Student: What is the target?

Tutor: It is a HEAT repeat domain-containing protein from Sphingomonadaceae, possibly just one domain of it. The site spans several helices and their adjoining loops.

Student: Here is the target sequence: MQAKEARYLTEEAPLREDLRRLGFSVKWVWDFVNAKENYYVSAVPTLINHLKRPYSDEIREGIARALAIKEARGVAGTAILAVLEEDGLSDQLRWALANTLTTVADRSNKDEIKKLLRVETNKQVADRLNRALKTAVKP

And here is the starting minibinder: SSEIKFAIRLFALRIRFIFLSRRFRRRYRRAVRRNEGNPELDEQIERTKSNIESIFDFIEKNQLGMDEESRENQLDRLENHIDFLEYLIERM

This is the structural model for those sequences.
């Protein structure tokens, strides 16, 4: 556990630096996930940029979970869908990405969510994609 | 009224959290009995439970000072953490 945590802290340094320049001092991105308030809305574009980077699944999961705020609706969905198309993602990362879509999907994401849902074999991820489709079609 | 809807939703989320906590205890005991423990998953579950408890405490202490949008944001955040807790427990 301690060696794994140290590796994550080193790997996440580029994200922390970009966040620091925006005025956010966090130990790691999961601090946003566990925060009592959504104080990091201005970091959403930075989080989207880093979501696309080949971080380990645990860091990408934290970024995906941090993006699950209503202020990212219409902004984050395309990047989340692009990551969901990657091969080799863990089930937990795929769940987190699909879960964030339940908050941030908009109408432009509808067709891609339907495509992903047709081939999804994990029932928990499929449930999240189904709920995301409902969010996507809301006005 | 929005205040009544807020109270009903908050109560429903608390009941859901209580039942998930009971499910966790049952699955934890089963995993120990089967010598199938997963310490990383267990730690993640406990941390998530602690965060959910903190969000409930924050809402309880601050709800009178929140406008409707802030209350809705807190319920959404609370529900998101509870959804994640459920996912983790279902992996046990």
């Amino acid at each position: 556990m301690q060696a794994k945590e140290a590796r994550y802290l080193t790997e996440e340094a580029p994200l922390r630096e970009d966040l620091r320049r925006l005025g956010f001092s966090v130990k790691w991105v999961w601090d946003f996930v566990n925060a009592k308030e959504n104080y990091y809305v201005s970091a959403v574009p930075t989080l989207i940029n880093h979501l696309k980077r080949p971080y380990s699944d645990e860091i990408r999961e934290g970024i995906a979970r941090a993006l699950a705020i209503k202020e990212a609706r219409g902004v984050a969905g395309t990047a989340i869908l692009a990551v969901l198309e990657e091969d080799g993602l863990s089930d937990q990362l795929r769940w987190a990405l699909a879960n964030t879509l339940t908050t941030v999907a908009d109408r432009s994401n509808k067709d891609e969510i339907k495509k992903l849902l047709r081939v999804e074999t994990n029932k928990q991820v499929a449930d999240r994609l189904n709920r995301a489709l409902k969010t996507a079609v809301k006005p | 009224s929005s205040e009544i809807k807020f109270a009903i939703r908050l109560f429903a989320l608390r009941i859901r959290f209580i039942f998930l906590s009971r499910r966790f205890r049952r699955r934890y005991r089963r995993a120990v009995r089967r010598n199938e423990g997963n310490p990383e998953l267990d730690e993640q579950i406990e941390r998530t439970k602690s965060n959910i408890e903190s969000i409930f405490d924050f809402i309880e202490k601050n709800q009178l000072g929140m406008d409707e949008e802030s209350r809705e944001n807190q319920l959404d955040r609370l529900e998101n953490h509870i959804d994640f807790l459920e996912y983790l427990i279902e992996r046990m």

How do they meet?

Tutor: Binder helices 2 and 3 lie against the target's loop around Lys36, and helix 3 continues across its Arg65, Gln92 and Trp95. All structures and outcomes here are computed by a model, with no experimental confirmation.

Student: The first round is Asp83Asn/Glu90Asp. Asp83 packs on the target's Trp95 and forms a salt bridge with its Arg128, while Glu90 grazes its Gln124. Is the binder predicted to improve?

Tutor: It appears so, and this becomes the best design so far. Asn83 keeps Trp95 but loses the salt bridge, Asp90 still grazes Gln124, and binder Arg77 gains hydrogen bonds to the target's Phe32, Val33 and Asn38. The bridge seems dispensable, though neither edit can be credited alone.

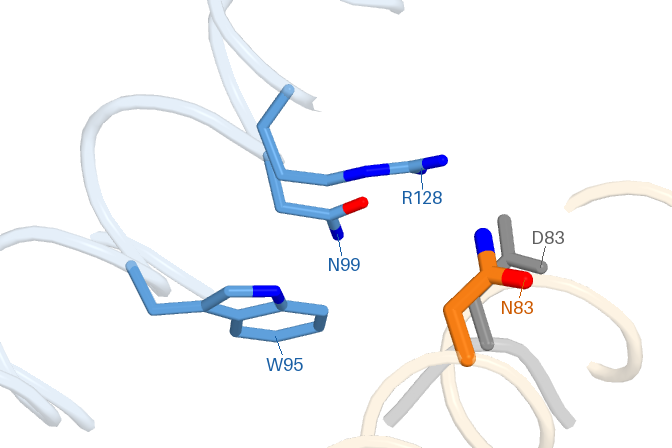
Asp83Asn is shown near Trp95, Asn99 and Arg128, with the old side chain gray, the new one orange and target residues blue. Only one of the repeated predictions is pictured each time, with dashes for its possible hydrogen bonds; only those that persist from model to model count as bonds in the text.

Student: Ser54 only brushes the target's Lys36. Is Ser54Asp predicted to bind more strongly?

Tutor: No, it appears comparable and is not kept. Aspartate could pair with lysine, but it too only brushes Lys36. Binder Arg77 loses its new hydrogen bonds at no apparent cost.

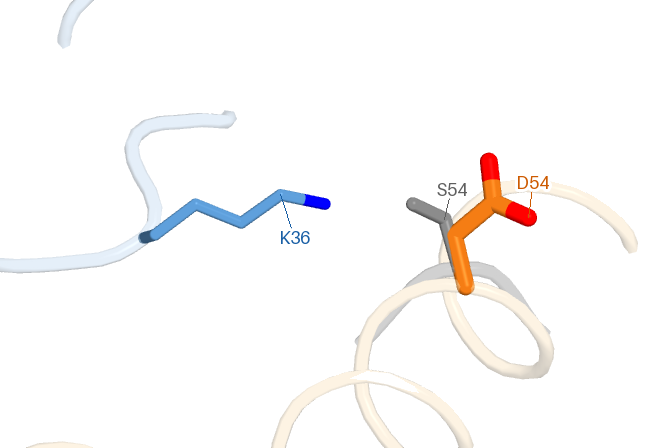
Ser54Asp is shown beside target Lys36.

Student: Tyr87 packs on the target's Gln92, Trp95 and Gln124, and hydrogen-bonds to the Gln92 backbone. Might Tyr87Phe be expected to bind more poorly?

Tutor: Yes, far poorer binding is expected. Phenylalanine keeps the packing but lacks the hydroxyl and loses that bond, which probably anchors the ring. Binder Arg77's bonds also shift. Tyr87 stays.

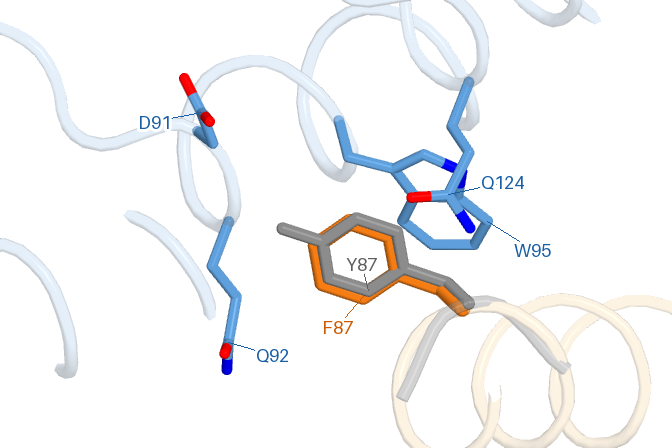
Tyr87Phe is shown among target Asp91, Gln92, Trp95 and Gln124.

Student: Glu86 barely reaches the target's Gln124. Does Glu86Ser improve the binder in the model?

Tutor: It appears not; little changes, so we leave it. Serine makes no steady target contact, and the glutamate probably contributed little.

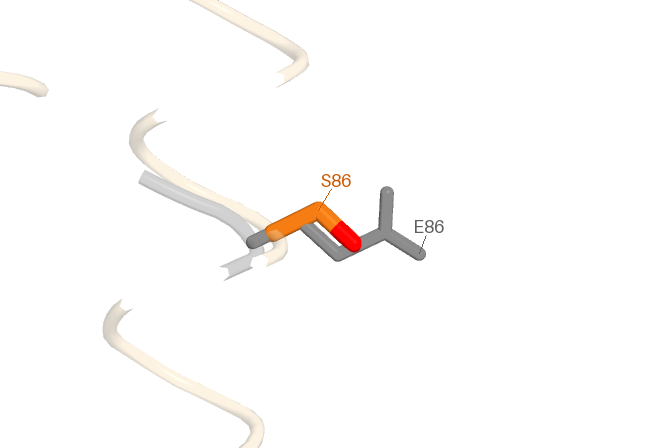
Glu86Ser is shown with no target residue close enough to draw.

Student: Asn73 skims the target's Asn38, Lys70 and Glu71, and Gln74 hydrogen-bonds to its Lys36 backbone. Is Asn73Lys/Gln74Lys predicted to bind more strongly?

Tutor: No, it looks comparable and is set aside. Lys73 forms a salt bridge with Glu71, and Lys74 keeps the backbone bond. A close like-charge pairing of binder Glu69 with target Glu71 disappears, but so does binder Phe58's packing on Lys36. Gains and losses may cancel.

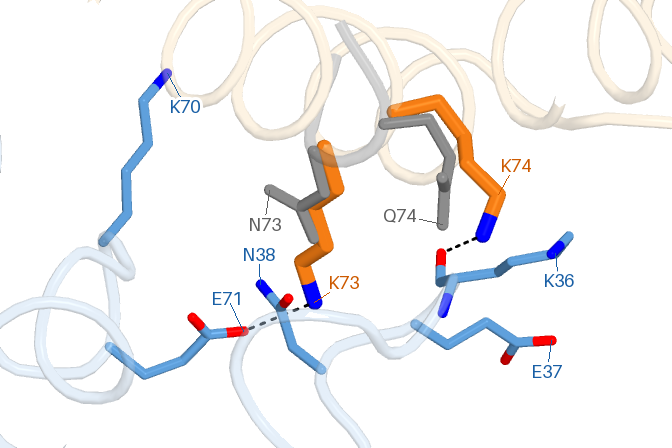
Asn73Lys/Gln74Lys is shown near target Lys36, Asn38, Lys70 and Glu71.

Student: Back to Glu86, on the fringe of the target's Gln124. Might Glu86His be expected to bind more poorly?

Tutor: No; predicted binding is similar, and Glu86 stays. Like serine, histidine finds no steady partner, suggesting this position lies outside the working interface.

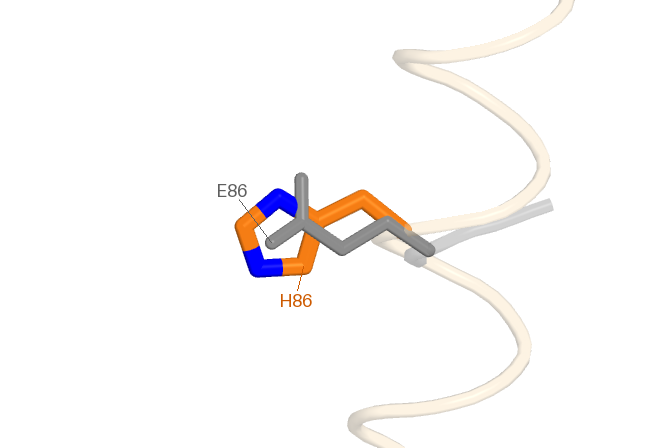
Glu86His is shown without any nearby target residue.

Student: Glu43 grazes the target's Met1, and Asn80 hydrogen-bonds to its Asn99. Is Glu43Leu/Asn80Leu a predicted improvement?

Tutor: It appears not; modelled binding worsens sharply, and both are dropped. Leu43 still grazes Met1, Leu80 packs on target Ala68, and binder Asn73 bonds to target Lys70. Leucine may suit Asn99's polar surroundings badly, but the pair hides which edit is responsible.

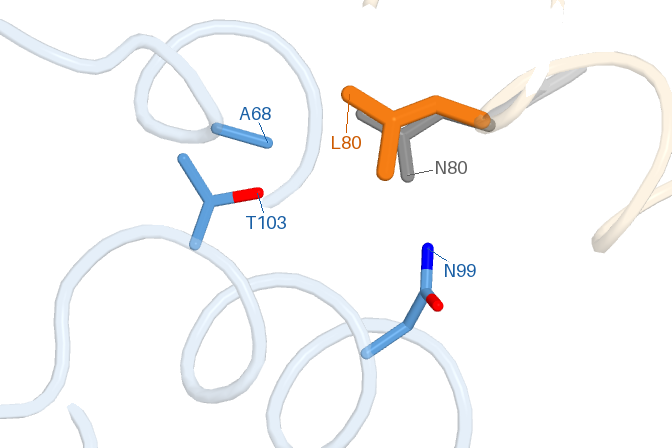
Asn80Leu is shown near target Ala68, Asn99 and Thr103.

Student: His81 packs on the target's Val33, and Asp90 lightly touches its Gln124. Is His81Asn/Asp90Ser predicted to bind more strongly?

Tutor: No, it appears to bind more weakly, so neither is kept. Asn81 trades the packing for a hydrogen bond to target Arg65, Ser90 remains peripheral, and binder Arg77's bonds rearrange. Losing the ring against Val33 could explain it, though that edit is not isolated.

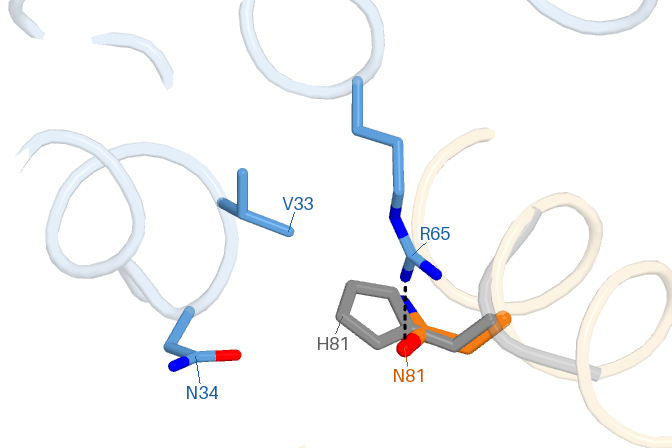
His81Asn is shown near target Val33, Asn34 and Arg65.

Student: Arg91 hydrogen-bonds to the target's Gln92. Might Arg91Tyr be expected to bind more poorly?

Tutor: Yes, much poorer binding is expected. Tyrosine makes no steady target contact, and binder Arg77 loses some bonds too. Arginine's long, flexible side chain probably reaches Gln92 where a stiff ring cannot, so it stays.

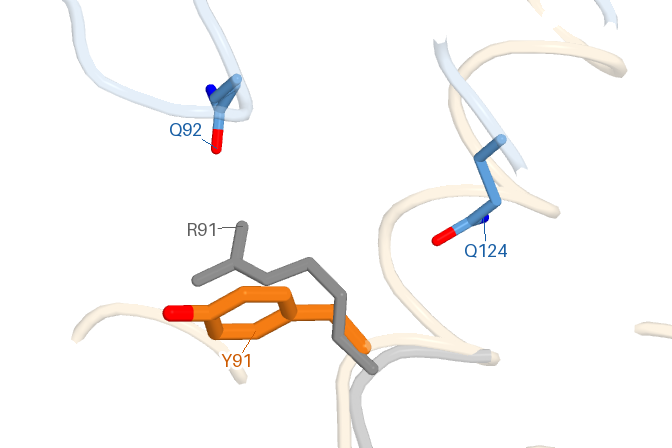
Arg91Tyr is shown near target Gln92 and Gln124.

Student: Glu43 has just its faint contact with the target's Met1, and Asn73 skims its Asn38, Lys70 and Glu71. Does Glu43Ala/Asn73Ile improve the prediction?

Tutor: It appears not; computed binding is far worse, and we discard the pair. Ala43 loses contact, Ile73 brushes only Asn38, and binder Arg77 loses its bond to Asn38. Such small changes do not explain so large a drop.

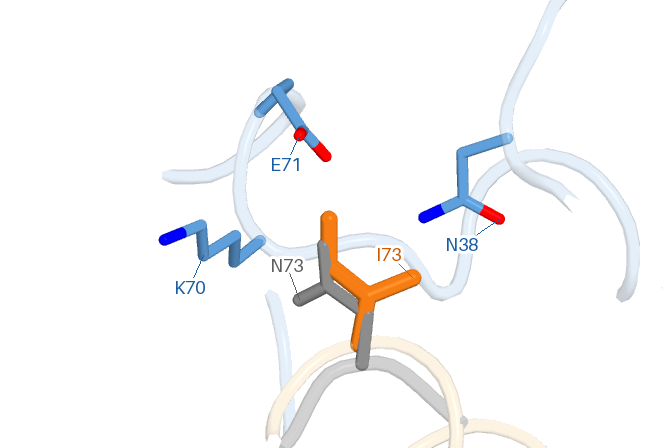
Asn73Ile is shown near target Asn38, Lys70 and Glu71.

Student: Leu88 hardly touches the target's Gln92. Is Leu88Glu predicted to bind more strongly?

Tutor: No, it appears to bind far more weakly, so Leu88 remains. Glutamate has no steady target contact. Binder Asn80 loses its bond to target Asn99, although Tyr87 and Asn51 gain contacts. Leucine may support the binder's own helix packing, which a charge would disturb, but the contacts cannot establish that.

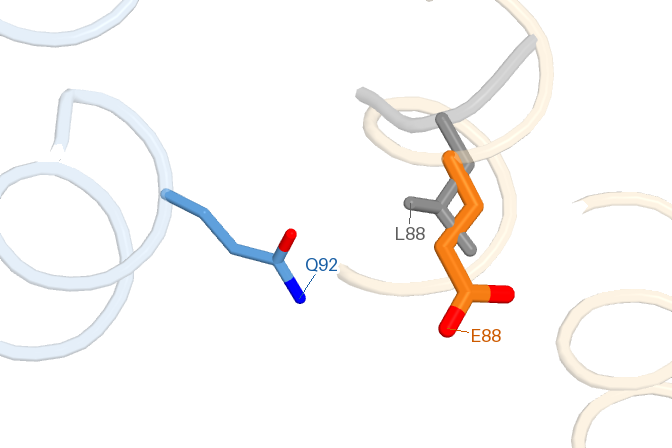
Leu88Glu is shown beside target Gln92.

Student: Asn51 hydrogen-bonds to the target's Asn34. Arg77 bonds to its Asn38 and the backbone of Phe32, Val33 and Ala35, also packing on Ala35. Might Asn51Arg/Arg77Val be expected to bind more poorly?

Tutor: No; binding should be similar in the model, and the pair is not adopted. Arg51 bonds to and packs on Asn34, Val77 packs on target Lys36 and Glu37, and binder Asn73 engages Asn38. These may offset the loss of Arg77's bonds and of binder Asn80's bond to Asn99.

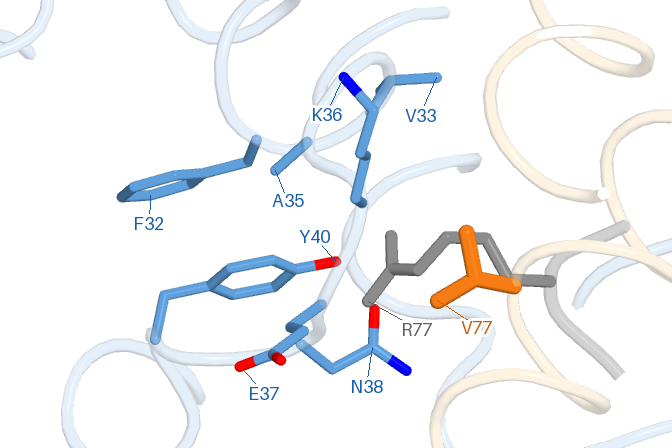
Arg77Val is shown along the target stretch from Phe32 to Tyr40.

Student: Glu43 grazes the target's Met1, while Phe84 packs on its Arg65, Gln92 and Trp95. Is the binder predicted to improve with Glu43Arg/Phe84Glu?

Tutor: It appears not; the prediction is far worse, and the pair is rejected. The model cannot place the binder reliably, so there are no new contacts to read. Replacing a well-packed ring with a charge is a plausible cause, though two residues change.

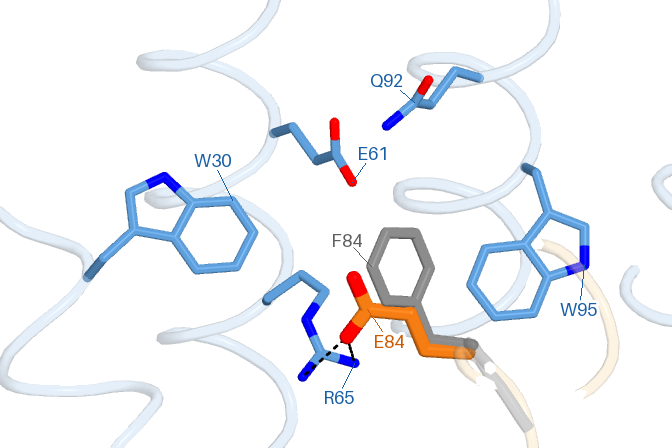
Phe84Glu is shown among target Glu61, Arg65, Gln92 and Trp95.

Student: Glu72 has no steady target contact, and Phe84 rests on the target's Arg65, Gln92 and Trp95. Is Glu72Phe/Phe84Asp predicted to bind more strongly?

Tutor: No, it appears far weaker and is dropped. Again no trustworthy arrangement emerges. Both pairs put an acid at position 84, which points suspicion there without proving it.

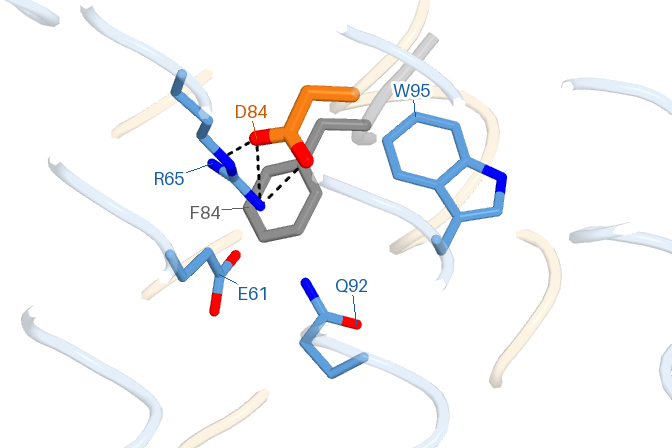
Phe84Asp is shown amid target Glu61, Arg65, Gln92 and Trp95.

Student: Arg47 brushes the target's Met1, and Tyr87 has its Gln92 backbone bond and its packing on Gln92, Trp95 and Gln124. Might Arg47Met/Tyr87Ile be expected to bind more poorly?

Tutor: Yes, far poorer binding is expected, so both originals stay. The binder's placement is uncertain. Isoleucine lacks both ring and hydroxyl, which fits the phenylalanine result, although Arg47Met may contribute.

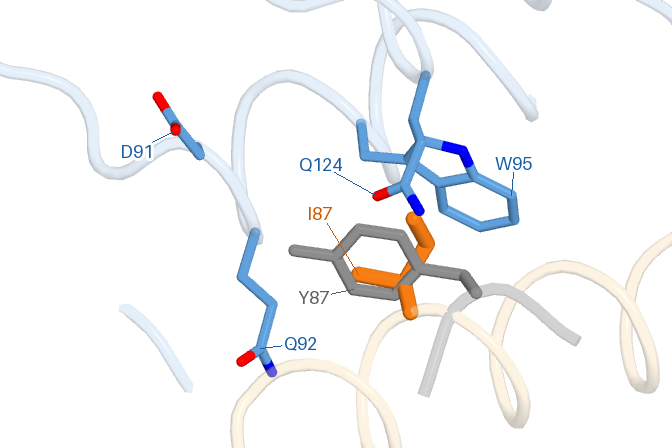
Tyr87Ile is shown near target Asp91, Gln92, Trp95 and Gln124.

Student: Phe58 packs on the target's Lys36 and Glu37. Does Phe58Tyr improve the binder in the model?

Tutor: It appears so, and it joins Asp83Asn/Glu90Asp in the best design so far. Tyrosine still packs on Lys36 and now hydrogen-bonds to Glu37. The added hydroxyl probably suits this charged loop, supplying a polar partner while keeping the ring.

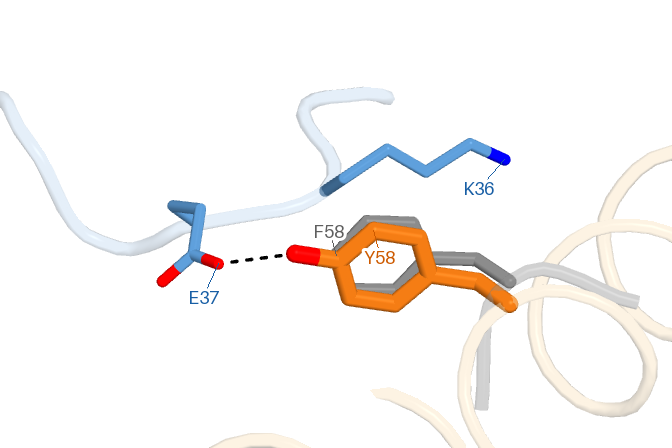
Phe58Tyr is shown beside target Lys36 and Glu37.

Student: Asp76 makes no steady contact with the target. Is Asp76Leu predicted to bind more strongly?

Tutor: Yes, it appears to bind far more strongly and is carried forward. Leucine packs on the target's Ile69 and Thr103, while binder Tyr58 and Arg77 gain packing on its Glu37. It likely covers a nonpolar patch that a short, charged aspartate could not use.

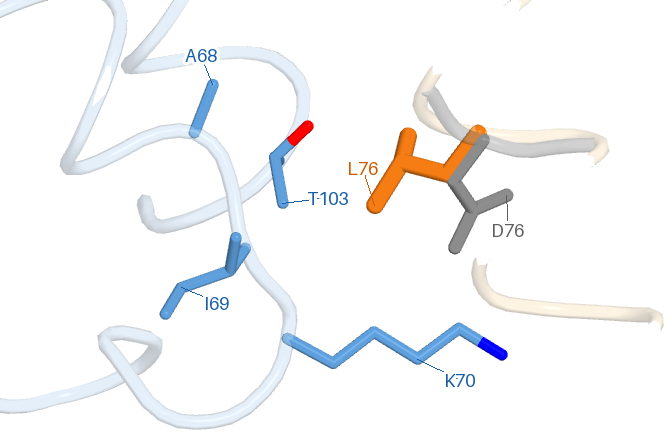
Asp76Leu is shown near target Ala68, Ile69, Lys70 and Thr103.

Student: Ile55 grazes the target's Lys36. Tyr87 keeps its contacts with Gln92, Trp95 and Gln124, and its own backbone now bonds to Gln124. Might Ile55Val/Tyr87His be expected to bind more poorly?

Tutor: Yes, much poorer binding is expected, and neither is kept. Val55 packs on Lys36, and binder His81 bonds to target Arg65. His87 packs on Trp95 and bonds to Gln124 but loses Gln92. Histidine is probably too short to reach that backbone, a bond phenylalanine also misses, though Ile55Val is not ruled out.

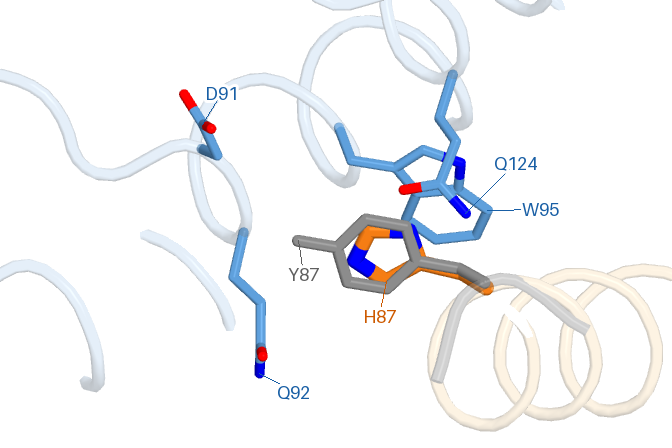
Tyr87His is shown among target Asp91, Gln92, Trp95 and Gln124.

Student: Phe84 still packs on the target's Arg65, Gln92 and Trp95. Is Phe84Asp alone a predicted improvement?

Tutor: It appears not; modelled binding worsens greatly, so Phe84 stays. Aspartate touches Trp95 and forms a salt bridge with Arg65, but loses Gln92 and sits near the target's like-charged Glu61. Binder Tyr87 also loses its backbone bond to Gln124. This edit suffices for a large drop, suggesting a salt bridge cannot replace the ring's broad packing.

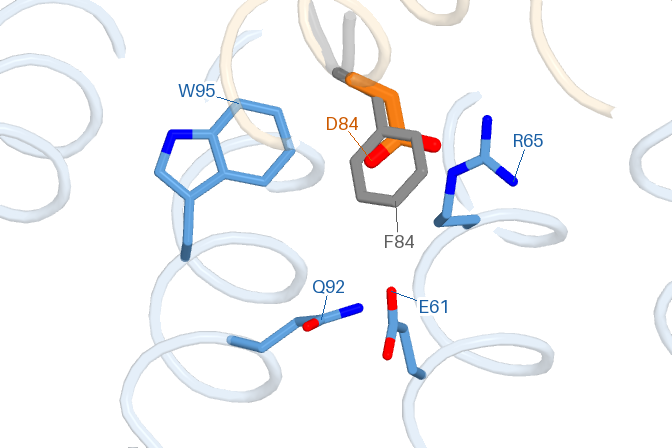
Phe84Asp is shown with target Glu61, Arg65, Gln92 and Trp95.

Student: Which design is best overall?

Tutor: The one carrying Phe58Tyr/Asp76Leu/Asp83Asn/Glu90Asp. It has a confidently modelled interface and is predicted to bind far better than the start.

Its sequence is: SSEIKFAIRLFALRIRFIFLSRRFRRRYRRAVRRNEGNPELDEQIERTKSNIESIFDYIEKNQLGMDEESRENQLLRLENHINFLEYLIDRM

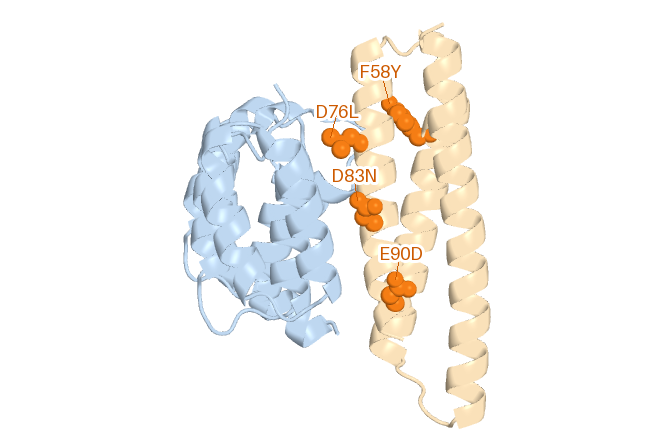
The final complex shows the target in pale blue, the binder in pale orange and the changed side chains as orange spheres.

Student: So what does this target want from a binder?

Tutor: The predictions favor a helix 3 with Phe84 against the target's Arg65 and Trp95, Tyr87 bonding to its Gln92 backbone, and Arg91 reaching Gln92. They also favor hydrophobic Leu76 on its Ile69 and Thr103 and, from helix 2, Tyr58 offering a ring to Lys36 and a hydroxyl to Glu37.

With less certainty, since the evidence comes from paired edits, they favor binder Asn80 and Asn83 beside the target's Asn99, and His81 on its Val33. Binder position 86 looks tolerant, and Arg77's hydrogen bonds vary without reliably tracking the outcome.

They argue against acids at binder positions 84 and 88, and against replacing Tyr87 or putting tyrosine at 91. New salt bridges bring no predicted gain here; the clearest gains come from covering a nonpolar patch and adding a well-placed hydroxyl.